Designing a minibinder against a bacterial ABM domain-containing protein

The target is a bacterial ABM domain-containing protein, possibly a single domain of it, with this sequence: MSVLTIIARLKAKPGHEADLERELSALLAPTRAEKGCIQYDMHRSHQDPGLFYFYENWESRELWNDHMKTPHITGFGAKQGDLAESWELFEGEKVG

Its binding site spans a helical surface and a neighbouring strand. The binder is an 84-residue miniprotein that starts as: DELEERFEETAEEVRALTEGVEESDDYSDYGFRDEDGNEYTYEEAAGLLTMKLMSFSSNASPETKKEAKRLRKKLEAVLKKIQQ

The helical part of the site includes target M68, K69, T74 and A78, and the strand part runs from W87 to E91. All structures and binding outcomes here come from evaluating computer models, and none is measured. Each variant is compared with the parent, the best design so far, and its edits carry forward only if it becomes the new parent.

D36Y+S55M is predicted to bind far worse than the starting design. Binder loop residue D36 trades its salt bridge to target K69 for a tyrosine's hydrogen bond and packing. In binder helix 2, S55 gives up a hydrogen bond to target E91, and the methionine lies against target W64, M68 and W87. The binder shifts, suggesting that the added bulk does not fit the original arrangement.

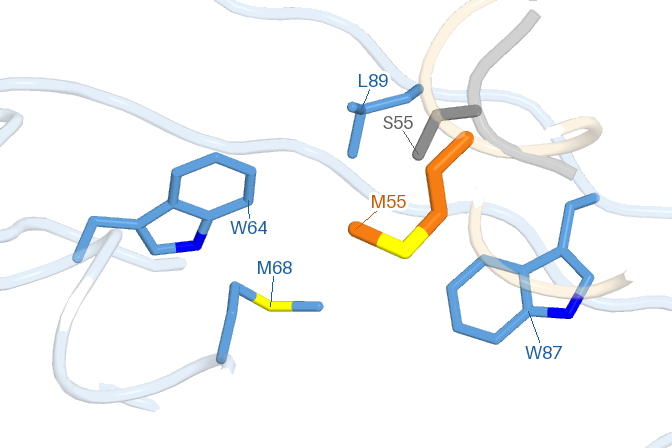
S55M with the old binder overlaid on the new pose, showing the old side chain in gray, the new in orange and target W64, M68, W87 and L89 in blue. Throughout, dashed lines are the polar contacts of just the one model drawn; some don't hold up in repeat predictions, and the text doesn't count them.

With E35D+L48S, predicted affinity is lower. L48 in binder helix 2 rests against target K69 and T74, whereas serine reaches only T74. Binder loop position 35 has no stable contact either way, so the loss of leucine's nonpolar surface is the likelier cause.

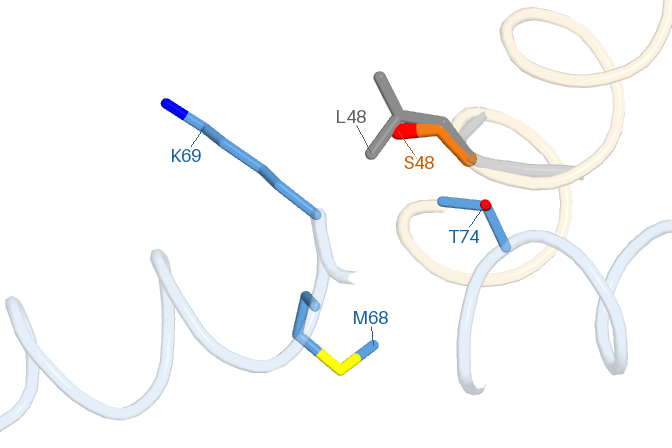
L48S beside target M68, K69 and T74.

E35I+L48V makes the modelled interaction much weaker. Binder position 35 again stays free, while the shorter V48 meets target A78 instead of K69 and T74. The binder moves, breaking its D36 salt bridge to target K69 and its S57 hydrogen bond to the target L89 backbone.

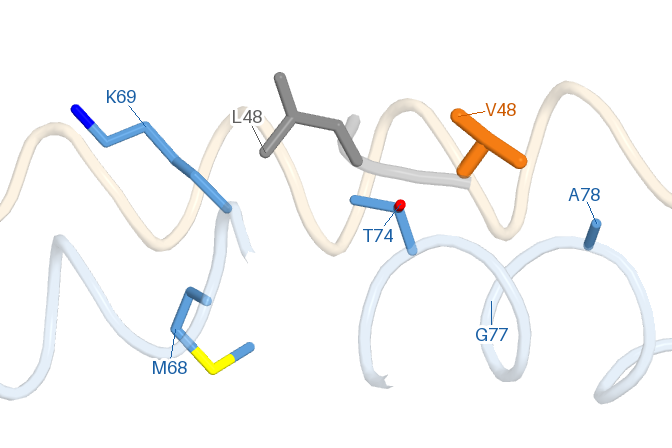
L48V with target M68, K69, T74, G77 and A78.

E44D+L48F is far less likely to bind, by the model. In the parent's helix 2, E44 grazes target T74 and L48 lies against K69 and T74. The variant cannot be placed reliably, so crowding by the rigid aromatic ring is only a guess.

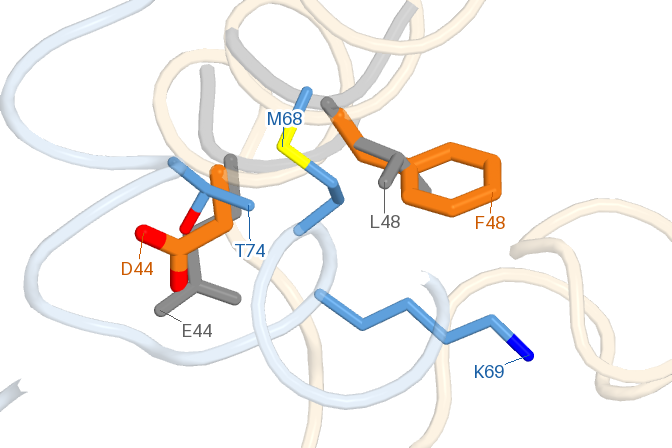
E44D+L48F near target M68, K69 and T74.

E35K+M54V is predicted to bind better and becomes the parent. Valine in binder helix 2 keeps methionine's contacts with target W87 and L89 and adds E88. Binder S57 also meets E88, and binder R72 switches from packing against W87 to hydrogen bonding with its backbone, although binder M51 loses target F76 and G77. K35 has no stable contact. A compact side chain at 54 may let the binder settle closer to the strand, but the two edits are not tested separately.

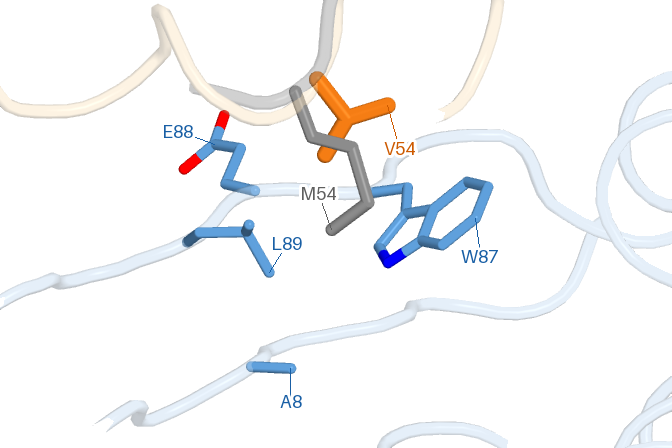
M54V with target A8, W87, E88 and L89.

Predicted affinity is much lower for Y40S+G47Y. Y40 in binder strand 2 brushes target K69, and G47 in helix 2 skims target T74, G77 and A78. No dependable complex emerges for the variant. Glycine may allow a close approach between helices that tyrosine would block.

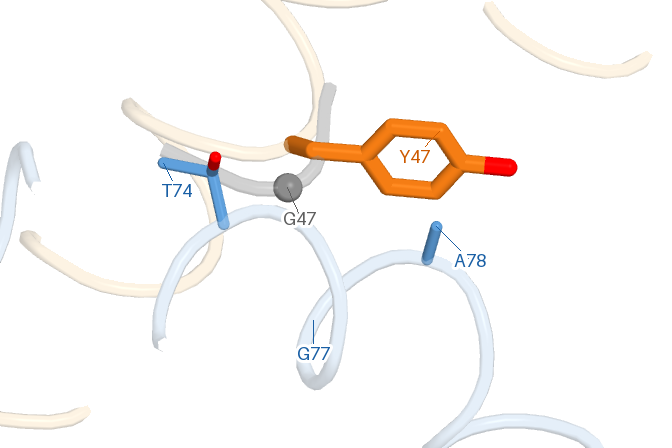
G47Y facing target T74, G77 and A78.

For L48I+R72F, the modelled interaction gets far weaker. The parent's L48 contacts target K69, and its helix 3 residue R72 bonds to the target W87 backbone. Phenylalanine cannot make that hydrogen bond, and isoleucine branches closer to the backbone than leucine, but the new contacts are too uncertain to apportion the loss.

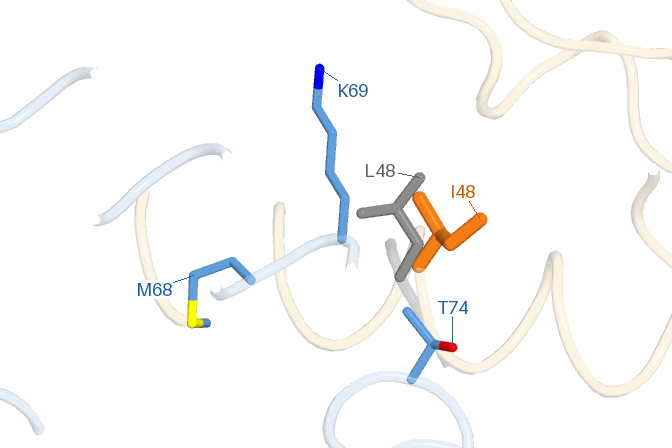
L48I next to target M68, K69 and T74.

S58P+N59D is predicted to bind much worse. In the loop after binder helix 2, S58 hydrogen bonds to the target L89 backbone and N59 just reaches target E91. The variant's placement is unresolved. Proline removes the hydrogen bond donors and restricts the loop, while aspartate could repel E91.

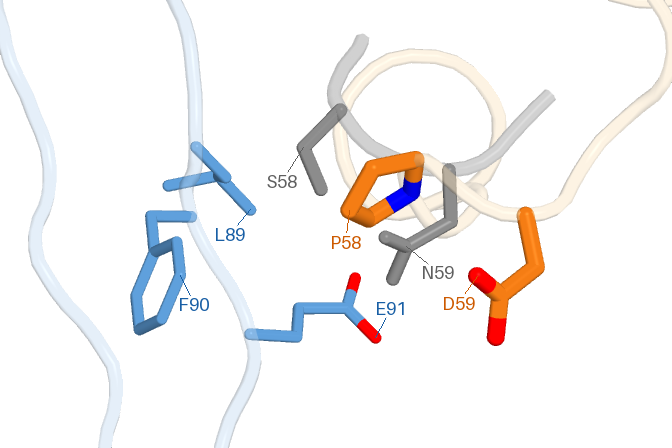
S58P+N59D along target L89, F90 and E91.

By the model, V54F+S57H is much less likely to bind. Binder F54 keeps target W87 but leaves E88 and L89 for Q80. Binder H57 hydrogen bonds to E88, yet the bonds from binder positions 57, 58 and 72 to the target strand's backbone all disappear. The larger rings plausibly hold the binder off the strand.

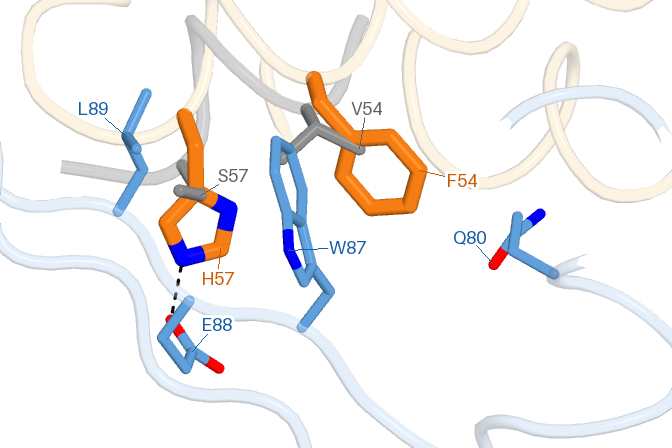
V54F+S57H with target Q80, W87, E88 and L89.

S57R+N59D sharply lowers predicted affinity. The parent's small S57 sits against target E88 while bonding to the L89 backbone, and its N59 lies near target E91. Arginine might seem suited to this acidic strand, but the model finds no convincing arrangement. Its bulk or the new negative charge at 59 could be responsible.

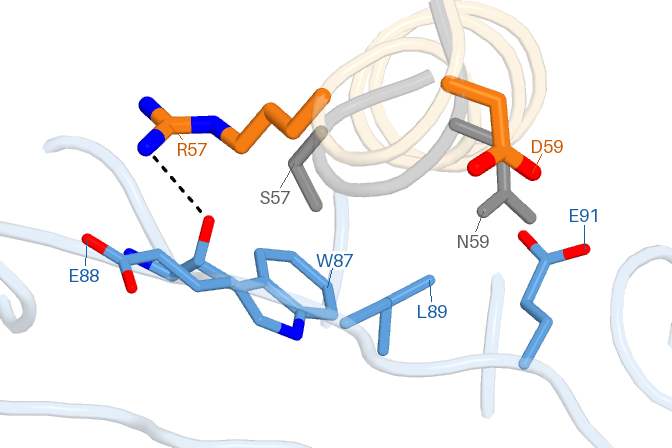
S57R+N59D near target W87, E88, L89 and E91.

With L79Q+Q83V, both in binder helix 3, the modelled interaction is much weaker. Q83's hydrogen bond to the target A78 backbone goes, and valine makes no lasting contact. Binder Q79 keeps leucine's contact with A78 and supplies a backbone hydrogen bond itself, so the contacts do not explain so large a loss.

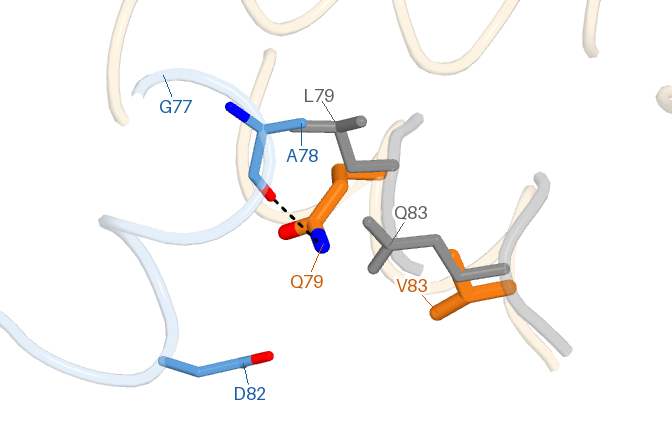
L79Q+Q83V beside target G77, A78 and D82.

E44N+S58I has higher predicted affinity and becomes the parent. Binder position 58 exchanges its hydrogen bond to the target backbone for packing across target E88, L89 and F90. Binder N59 gains a hydrogen bond to the target E91 backbone, and R6 in binder helix 1 gains a salt bridge to E91, while contacts with target Q80 and G81 lapse. Binder N44 only grazes target T74 and G75, so better coverage of the strand is the likelier explanation.

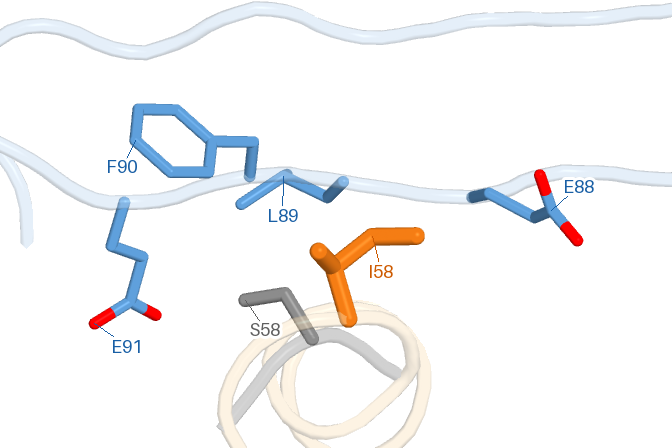
S58I along target E88, L89, F90 and E91.

R6E+S57N is predicted to bind far worse. The parent's R6 sits near the like-charged target R61 but pairs with target E91, which glutamate would repel. Asparagine may also fit poorly where binder S57 bonds to the target L89 backbone. Without a trustworthy model of this complex, both remain conjectures.

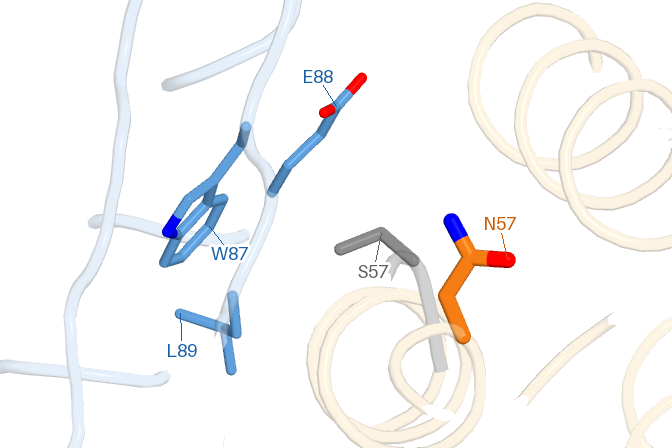
S57N with target W87, E88 and L89.

The modelled interaction gets stronger with N44R+E76Q, which becomes the parent. Where asparagine hardly reaches, binder R44 lies along target T74 and G75 and hydrogen bonds to T74 and the P71 backbone. Arginine's length and polar tip appear to suit this helix. In binder helix 3, position 76 goes from no stable contact to brushing target Q80 and G81, and losing its charge may also contribute.

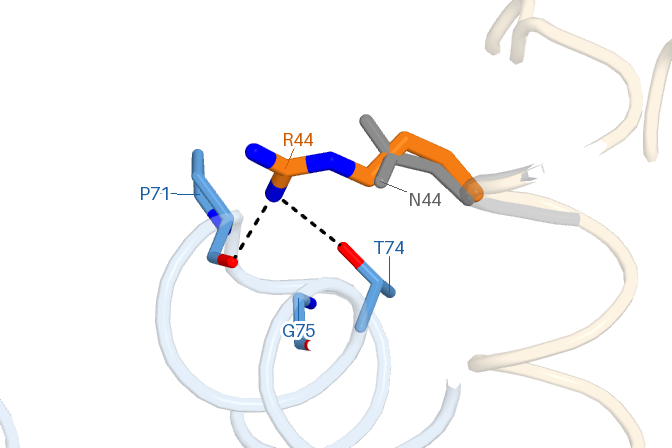
N44R beside target P71, T74 and G75.

R44G+S57D gives much lower predicted affinity. Glycine loses arginine's hydrogen bonds and scarcely reaches target T74. Binder D57 loses the bond to the target L89 backbone and brings a negative charge near target E88. The adjoining loop seems to loosen, as binder I58 leaves target F90 and binder N59 loses its bond to target E91.

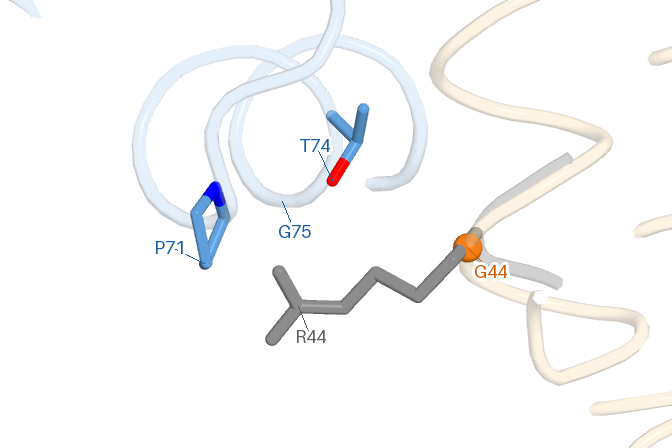
R44G beside target P71, T74 and G75.

K52V+I58V is less likely to bind, by the model. K52 in binder helix 2 leans on target M68, a contact valine does not keep. Binder V58 retains target L89 and F90 but loses E88, and binder R6 loses its salt bridge. Both valines may simply be too short.

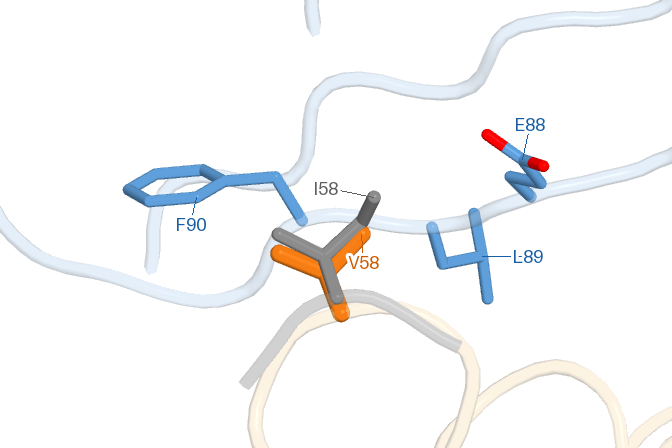
I58V with target E88, L89 and F90.

R6E+Q76H weakens the modelled interaction. Binder H76 engages more than glutamine does, contacting target G81 and hydrogen bonding to A78 and D82. However, binder E6 has no stable contact, the pose changes, and the salt bridges to target E91 and K69 vanish, along with binder R44's bond to target P71. These losses apparently outweigh the local gain.

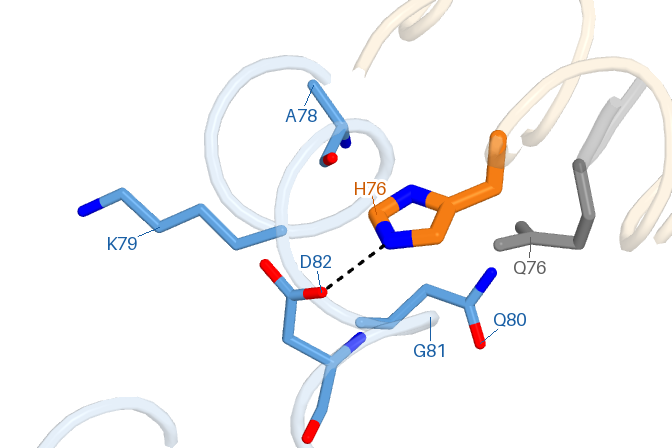
Q76H near target A78, K79, Q80, G81 and D82.

The best design overall carries E35K+E44R+M54V+S58I+E76Q, has a confidently modelled interface and is predicted to bind far better than the start: DELEERFEETAEEVRALTEGVEESDDYSDYGFRDKDGNEYTYERAAGLLTMKLVSFSINASPETKKEAKRLRKKLQAVLKKIQQ

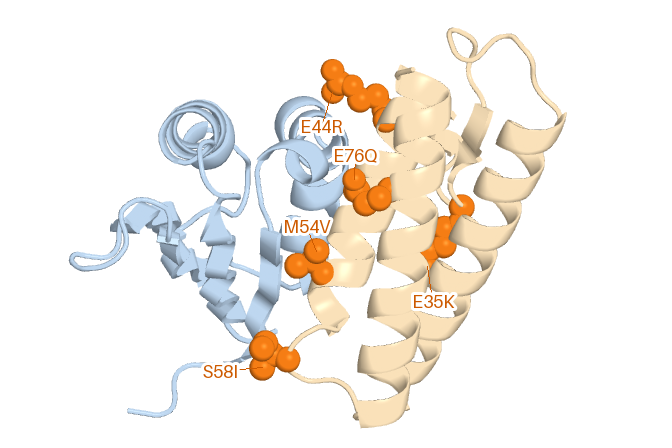
The final complex, with the target pale blue, the binder pale orange and side chains that differ from the start as orange spheres.

The predictions favor a binder that holds both parts of the site. Along target W87 to E91, they favor a compact valine at binder position 54, a small hydrogen-bonding serine at 57 and a nonpolar isoleucine at 58, supported by bonds from binder N59 and R72 to the target backbone and a salt bridge from binder R6. On the helical side, they favor a long hydrogen bond donor at binder position 44, leucine at 48, acids at 34 and 36 facing target K69, and the binder's L79 and Q83 against target A78. They disfavor aromatic bulk at binder positions 47 and 54, replacement of L48 or S57, proline at 58 and new acids facing the target's acidic strand. Because every variant pairs two edits, these single-position preferences remain inferences.